# Mutating a nanobody against a DUF3052 protein

The target is a DUF3052 domain-containing protein from Actinomycetes, and the binder is a 121-residue nanobody modelled against a mostly helical patch of its surface. All structures and outcomes here are computed, so each verdict comes from a prediction and not an assay.

Target sequence: MSLAAKMYIPGDIQVPCVNLPTDIDLQDIHPWAASVETARQMVQDGKSPALFYFVENSAQLARNAEELLSLWESKVNFWLFYPKAPHLGTDLSRDKTWQQLGKLGPKGTRQVGIDDRWSCLYYKNSGK

Starting nanobody: QVQLQESGGGLVQPGGSLRLSCAASGRTVSTTVSSWFRQAPGKEREFVAVAVWTLRVSFYADSVQGRFTVSRDDAKNTVYLQMNSLKPEDTAVYYCAISERSGSSGWDTYWGQGTQVTVSS

Backbone model:
């Protein structure tokens, strides 16, 4: 199963990415660097099923927490990307990333490994 | 101009406590993201703690969870790191950092000069 298929991304779609790293290989997914506002608008307009949001450690996740909560509350789907140790000296892992954002409300529902250096968690707010 | 001054480091026995202070000028700490990092000799700087004051949450490295607490005093515009049950492994230079949004595109992060904490019997 291709990466795009695992991540619910149609093959022809340009996916807006907030804080896109310069050296990530997203395989059959076509990323482009976007502001959070542009990425939010593309998802809300139905031009992408989700946006990609990159963080590197707990401090960076914390700094961007209000923005991630705003996406969650607006029902904008996103994949939260984090490095796998030791890449970028991260203190993050699947469980820590999930627990840290989850303390603020959002609950990830699916994990996809990208490669030896990156992984991500899917966030879709189905609540009322 | 933002300036951060750490203080409160020193020599303490294992099991002891210290409170580090980070006095800020040029920015109001309650509207920022405050964090603490540390660096032991020959090692990379590592994350210790972060507080998002607007969301009233704090997060800690696994190695200090349950022993360290971040707080602030708005009247003094100062961030604190309360360190309890100190271990020799906590020996490091501790750095305070404050981050704020830089327009719509990023973050500005300001660092203090550091304060030495030594845990030794």
């Amino acid at each position: 199963m291709s990466l795009a298929a695992k991540m619910y991304i149609p093959g022809d779609i340009q996916v807006p990415c907030v804080n896109l790293p310069t050296d990530i290989d997203l395989q059959d997914i076509h990323p482009w660097a976007a502001s959070v506002e542009t990425a939010r608008q593309m998802v809300q307009d139905g031009k992408s099923p989700a946006l990609f949001y990159f963080v590197e450690n707990s401090a960076q996740l914390a700094r961007n927490a209000e923005e991630l909560l705003s996406l969650w509350e607006s029902k904008v789907n996103f994949w939260l990307f984090y490095p796998k140790a030791p890449h970028l000296g991260t203190d993050l892992s699947r469980d820590k990333t999930w627990q840290q954002l989850g303390k603020l409300g959002p609950k990830g529902t699916r994990q996809v490994g990208i490669d030896d250096r990156w992984s991500c968690l899917y966030y879709k707010n189905s609540g009322k | 101009q933002v300036q951060l001054q750490e203080s409160g480091g020193g020599l303490v026995q294992p099991g002891g406590s210290l409170r580090l202070s980070c006095a800020a000028s040029g920015r109001t700490v309650s509207t920022t993201v405050s964090s603490w990092f540390r660096q032991a000799p020959g090692k990379e700087r590592e994350f210790v703690a972060v507080a998002v004051w607007t969301l009233r949450v704090s997060f800690y490295a696994d190695s200090v969870q349950g022993r360290f607490t971040v707080s602030r005093d708005d009247a003094k515009n100062t961030v604190y790191l309360q360190m309890n049950s100190l271990k020799p492994e906590d020996t490091a230079v501790y750095y305070c950092a404050i981050s704020e949004r830089s327009g719509s595109s990023g973050w500005d992060t300001y660092w203090g000069q550091g304060t030495q904490v030594t845990v030794s019997s």

Residues are numbered sequentially along each chain, without an antibody numbering scheme. The site centres on the target's helical stretch from Ser58 to Leu69, which mixes small alanines with the charged Arg63, Glu66 and Glu67. Nearby lie its Lys96, Gln100, Lys103 and Leu104, also helical, and Asp91 in a loop.

Each step mutates the working design, meaning the best nanobody so far.

Step 1. The binder's valine 33 goes to serine and leucine 55 to phenylalanine. Val33, in CDR1, rests against target Arg63, while Leu55, in CDR2, lies across target Ala65, Glu66 and Leu69. The pair is classed as strongly affinity-reducing in the prediction and is dropped. No reliable pose emerges, so the loss could come from the smaller, polar serine, the bulky ring, or both.

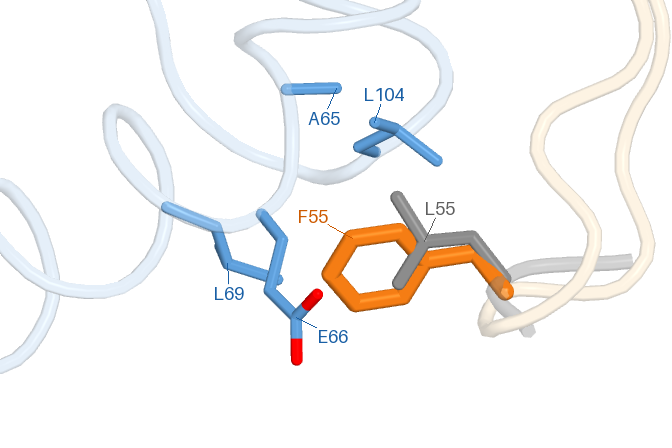
Leucine 55 to phenylalanine is shown near target Ala65, Glu66, Leu69 and Leu104, with the old side chain gray, the new one orange and the target's residues blue. In every panel, a dashed line is a polar contact in that particular model; only those that persist from model to model count as bonds in the text.

Step 2. Valine 33 goes to glutamine and leucine 55 to arginine, changing the same contacts with target Arg63 and the patch around Ala65. What these mutations do to predicted binding is weaken it greatly, and neither is kept. The nanobody cannot be placed with confidence. Long polar side chains may be poor substitutes for compact nonpolar ones, though their separate effects are unknown.

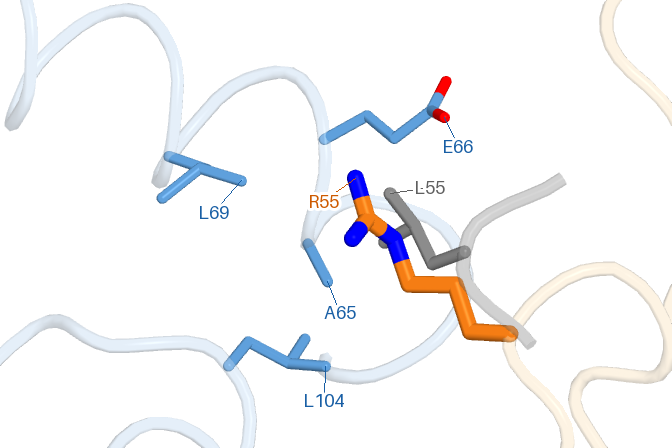
Leucine 55 to arginine is shown beside target Ala65, Glu66, Leu69 and Leu104.

Step 3. In CDR2, threonine 54 goes to isoleucine and phenylalanine 59 to asparagine. Thr54 hydrogen bonds to target Glu66, and Phe59 sits against target Ala62, Gln100 and Lys103. It would seem that the pair leaves predicted affinity far lower, so the starting design stays. There is no dependable pose to inspect, but isoleucine lacks the hydroxyl for that hydrogen bond and asparagine lacks the ring's broad face. Either loss could matter.

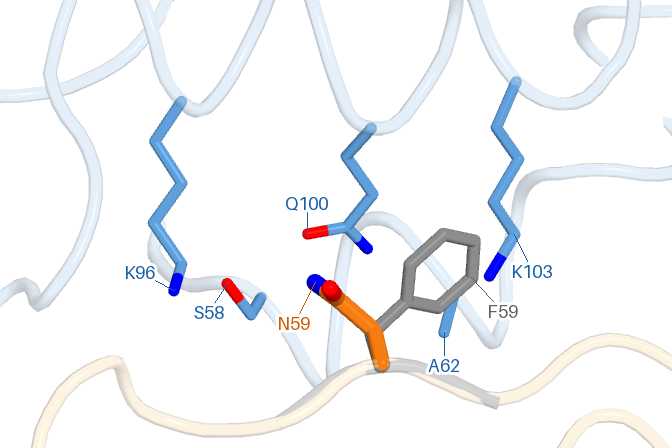
Phenylalanine 59 to asparagine is overlaid on the earlier design's pose, among target Ser58, Ala62, Lys96, Gln100 and Lys103.

Step 4. Threonine 54, the partner of target Glu66, goes to tyrosine, and phenylalanine 59, spanning target Ala62, Gln100 and Lys103, goes to valine. This variant is expected to bind less tightly than the working design and is set aside. Tyr54 only grazes Glu66, Val59 retains just Gln100, and the binder's Leu55 loses target Leu69. Valine is probably too short to cover the same surface, although the tyrosine may share the blame.

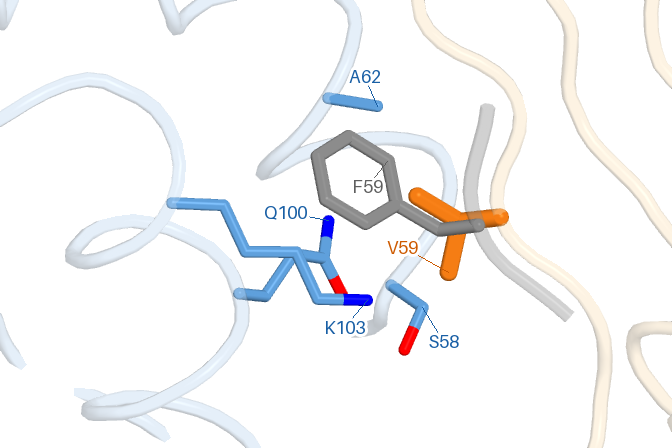
Phenylalanine 59 to valine is shown with target Ser58, Ala62, Gln100 and Lys103.

Step 5. Threonine 54 and leucine 55 both go to serine. Both original residues touch target Glu66, and the leucine also reaches Ala65 and Leu69. Assuming the binder acquires these mutations, the complex is predicted to be less stable, so they are left behind. Each serine makes only faint contact with Glu66. The likely cost is lost packing, since serine offers little reach or nonpolar surface.

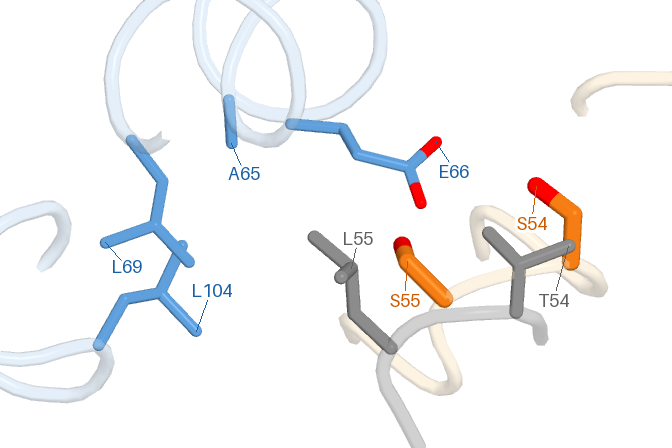
Leucine 55 to serine and threonine 54 to serine are shown near target Ala65, Glu66, Leu69 and Leu104.

Step 6. Leucine 55, lying over target Ala65, Glu66 and Leu69, goes to methionine. With this mutation, the modelled association seems to improve, and Met55 enters the working design. It rests on target Glu66 and Leu104, while the binder's Thr54 gives up its hydrogen bond to Glu66. A flexible side chain that stays nonpolar and reaches Leu104 may explain the gain, and the Thr54 bond appears dispensable here.

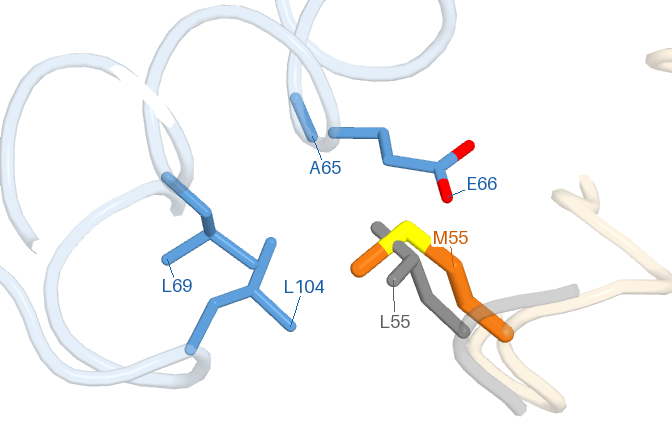
Leucine 55 to methionine is shown against target Ala65, Glu66, Leu69 and Leu104.

Step 7. Methionine 55, in contact with target Glu66 and Leu104, goes to glutamine. The computed classification is strongly affinity-reducing, so methionine stays. Gln55 still lies against Glu66 and even hydrogen bonds to it, but the Leu104 contact is gone. Because the two side chains are similar in length, this suggests that nonpolar packing is worth more at this position than an added hydrogen bond.

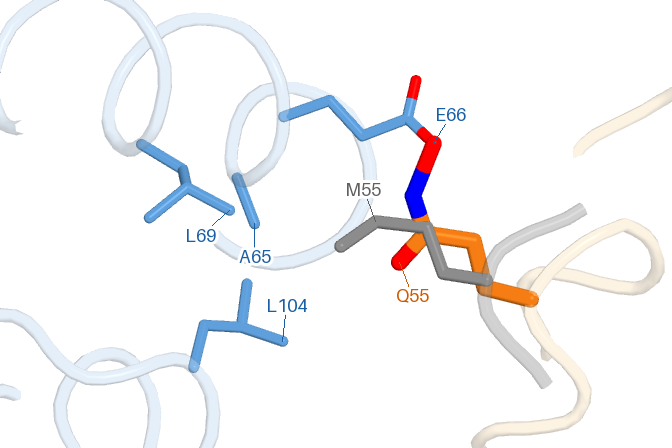
Methionine 55 to glutamine is shown with target Ala65, Glu66, Leu69 and Leu104.

Step 8. In the binder's CDR3, arginine 101 goes to proline and serine 104 to asparagine. Arg101 forms a salt bridge with target Glu67, and Ser104 brushes target Glu37 and Glu67. What the pair does to computed binding is weaken it, and the working design is unchanged. Neither new residue keeps a consistent hold on the target. Losing the salt bridge is a plausible cause, though proline's rigid backbone or the asparagine could also disturb the loop.

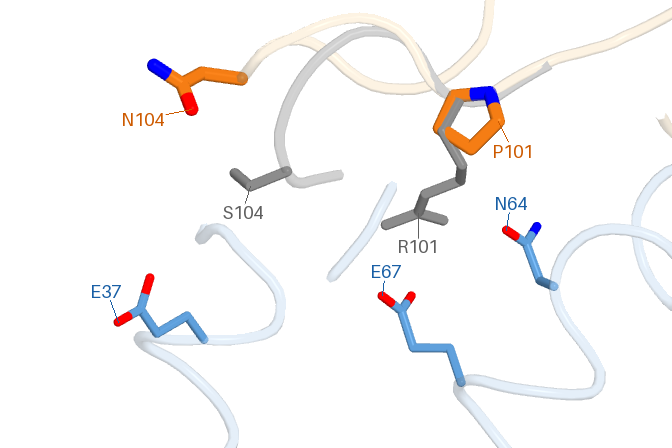
Arginine 101 to proline and serine 104 to asparagine are shown near target Glu37, Asn64 and Glu67.

Step 9. Valine 50 goes to isoleucine in CDR2, and tryptophan 107 to glutamine in CDR3. Val50 meets target Ala59 and Ala62, while Trp107 leans on target Arg63 and hydrogen bonds to Asn64. It would seem that these mutations leave modelled affinity much lower, and both are discarded. The nanobody shifts, putting Ile50 against Ala62 and Arg63 and leaving Gln107 hardly touching Arg63. Hydrogen bonds appear to target Arg63, Glu66 and Glu67, but the binder's framework Phe37 loses target Ala59, and its Phe47 loses target Ser58 and Asp91. The new bonds apparently cannot repay the lost aromatic packing.

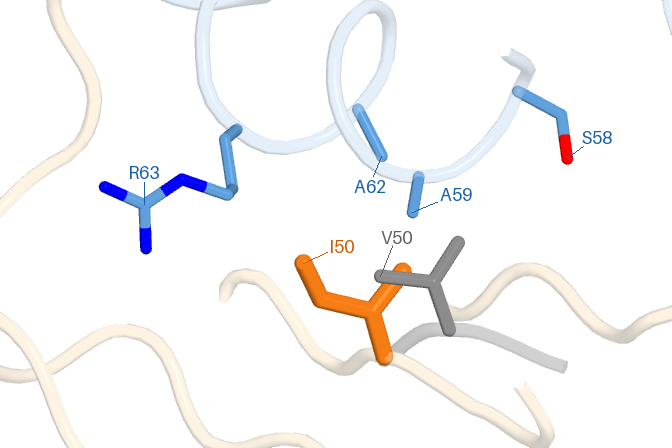
Valine 50 to isoleucine is shown beside target Ser58, Ala59, Ala62 and Arg63.

Step 10. Phenylalanine 59 goes to leucine. In the working design its ring touches target Ala62, Gln100, Lys103 and Leu104. The leucine variant is predicted to bind far less tightly and is not carried forward. It yields no trustworthy pose. Since this is the only mutation, being hydrophobic seems insufficient here, and the ring's size or flatness probably matters.

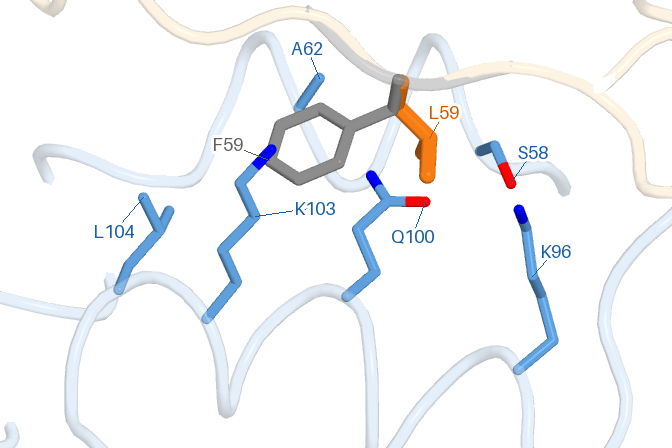
Phenylalanine 59 to leucine is overlaid on the earlier design's pose, near target Ala62, Gln100, Lys103 and Leu104.

Step 11. Phenylalanine 59 goes to tyrosine, adding a hydroxyl to the ring that meets target Ala62, Gln100, Lys103 and Leu104. Assuming the binder takes this mutation, the complex is expected to be much less stable, so Phe59 remains. Tyr59 keeps those contacts except Leu104, a modest change that does not fully explain so large a drop. The hydroxyl may be hard to fit or costly to remove from water.

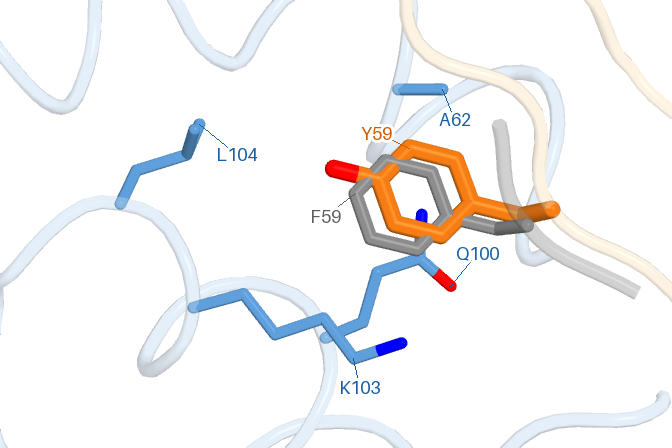
Phenylalanine 59 to tyrosine is shown among target Ala62, Gln100, Lys103 and Leu104.

Step 12. Valine 50 goes to tyrosine and phenylalanine 59 to threonine. Both original residues touch target Ala62, with Val50 also on target Ala59 and Phe59 extending to Gln100, Lys103 and Leu104. With this pair, the predicted association seems to deteriorate sharply, and neither mutation is kept. The pose is too uncertain to read. Tyrosine may crowd the alanines, but losing the Phe59 ring could be enough by itself.

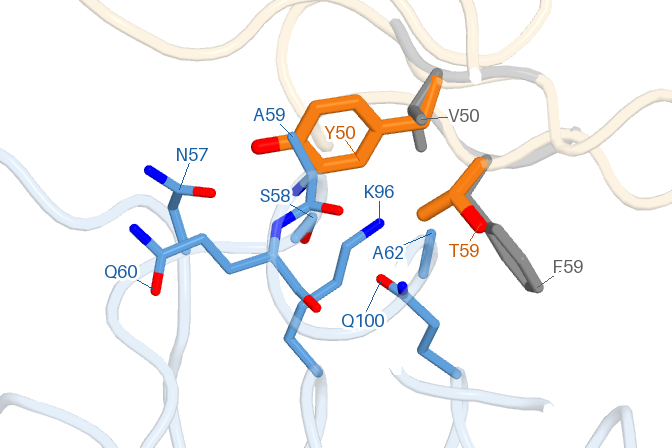
Valine 50 to tyrosine and phenylalanine 59 to threonine are overlaid on the earlier design's pose, near target Ser58, Ala59, Ala62, Lys96 and Gln100.

Step 13. Valine 52 goes to asparagine in CDR2, and serine 105 to asparagine in CDR3. Val52 rests on target Ala62, while Ser105 skims target Ser35, Val36 and Glu37. The prediction classes the pair as affinity-enhancing, and both join the working design. Asn52 keeps the Ala62 contact and hydrogen bonds to its backbone, whereas Asn105 only grazes Glu37. Elsewhere, binder Ser58 gains a backbone hydrogen bond with target Lys103, and binder Phe59 picks up target Ser58 and Leu61. The contacts point toward Asn52, whose short amide adds a bond while preserving packing, but neither mutation is tested alone.

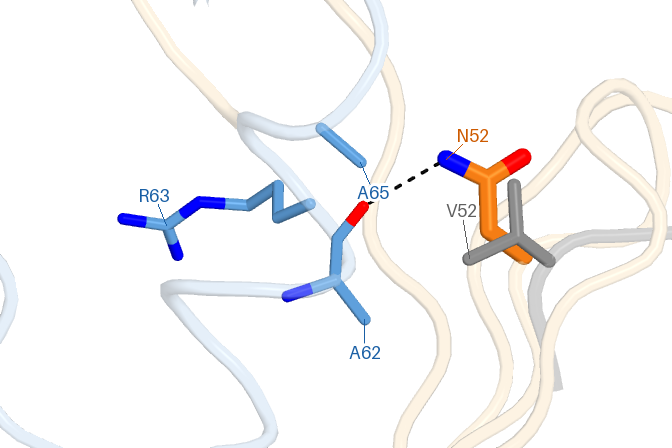
Valine 52 to asparagine is shown with target Ala62, Arg63 and Ala65.

Step 14. Methionine 55 goes back to leucine, and serine 99 in CDR3 goes to aspartate. Met55 contacts target Glu66 and Leu104, while Ser99 scarcely reaches target Arg63. What these mutations do to predicted binding is strengthen it, and both are kept. Asp99 lies against Arg63 and forms a salt bridge with it, and Leu55 covers target Ala65, Glu66, Leu69 and Leu104. In exchange, the binder loses Asn52's packing on Ala62, its Ser58 bond to Lys103 and Phe59's contact with Leu61. The charge pair is an appealing explanation, given that leucine trails methionine in step 6, but leucine may also fit better in this altered setting.

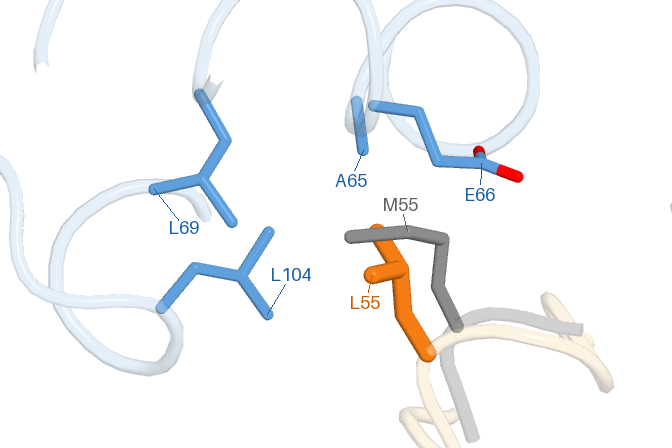
Methionine 55 to leucine is shown against target Ala65, Glu66, Leu69 and Leu104.

Step 15. The binder's serine 35, in CDR1, goes to alanine, and valine 50 to phenylalanine. The serine lightly touches target Ala59, and the valine sits on target Ala59 and Ala62. It would seem that the pair leaves computed affinity far lower, so it is dropped. No convincing pose is available. A ring at position 50 may be too large for this close approach, although the missing serine hydroxyl could contribute.

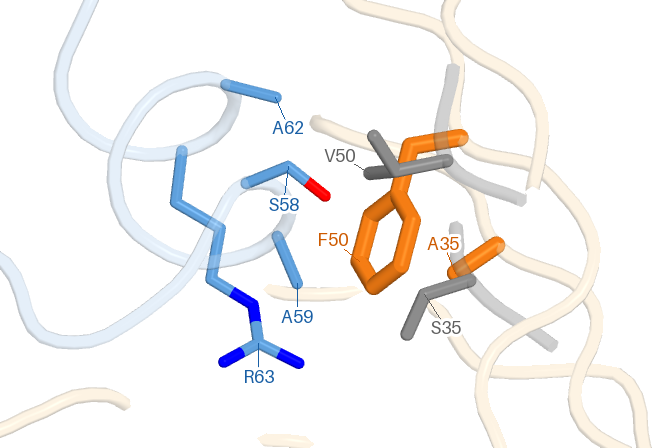
Valine 50 to phenylalanine and serine 35 to alanine are shown near target Ser58, Ala59, Ala62 and Arg63.

The best design overall comes from step 14, with a confidently modelled interface and far better predicted binding than the start. It carries valine 52 to asparagine, serine 99 to aspartate and serine 105 to asparagine, with the original leucine back at position 55.

Final nanobody: QVQLQESGGGLVQPGGSLRLSCAASGRTVSTTVSSWFRQAPGKEREFVAVANWTLRVSFYADSVQGRFTVSRDDAKNTVYLQMNSLKPEDTAVYYCAIDERSGSNGWDTYWGQGTQVTVSS

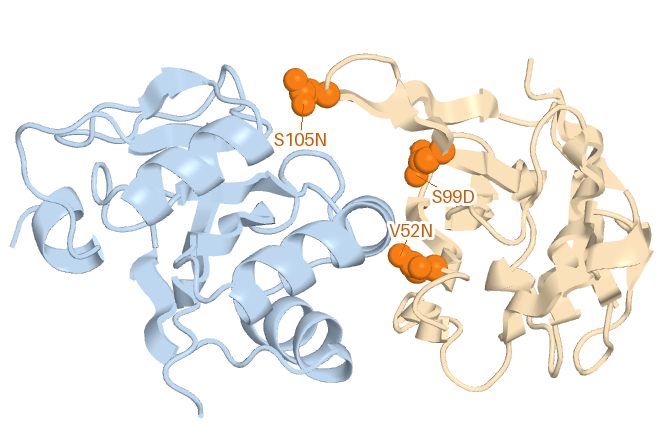
The final complex is shown with the target pale blue, the binder pale orange and the side chains that differ from the start as orange spheres.

For this target, the predictions favor closely fitted nonpolar side chains in CDR2. Binder position 59 prefers phenylalanine, which finishes against target Ser58, Ala62 and Gln100. Position 55 suits leucine or methionine, reaching across target Glu66 to Leu104. A compact valine at position 50 covers target Ala59 and Ala62, with the framework's Phe37 and Phe47 also meeting Ala59.

Around that core, the favored design gives polar residues specific partners. Binder Asn52 hydrogen bonds to the target's Ala62 backbone and to Glu66. Binder Asp99 pairs with target Arg63, and binder Asp62 with target Lys96. The binder's Trp107 lies on target Arg63 and bonds to Asn64, while its Asn105 rests on target Ser35. These contacts are supported as a set, since none of these residues is tested alone.

The predictions argue most directly against replacing Phe59, even with leucine or tyrosine, and against trading nonpolar packing at position 55 for glutamine's hydrogen bond. More tentatively, because the evidence comes from paired mutations, they discourage larger residues at position 50, polar ones at position 33, and the removal of Arg101 or Trp107.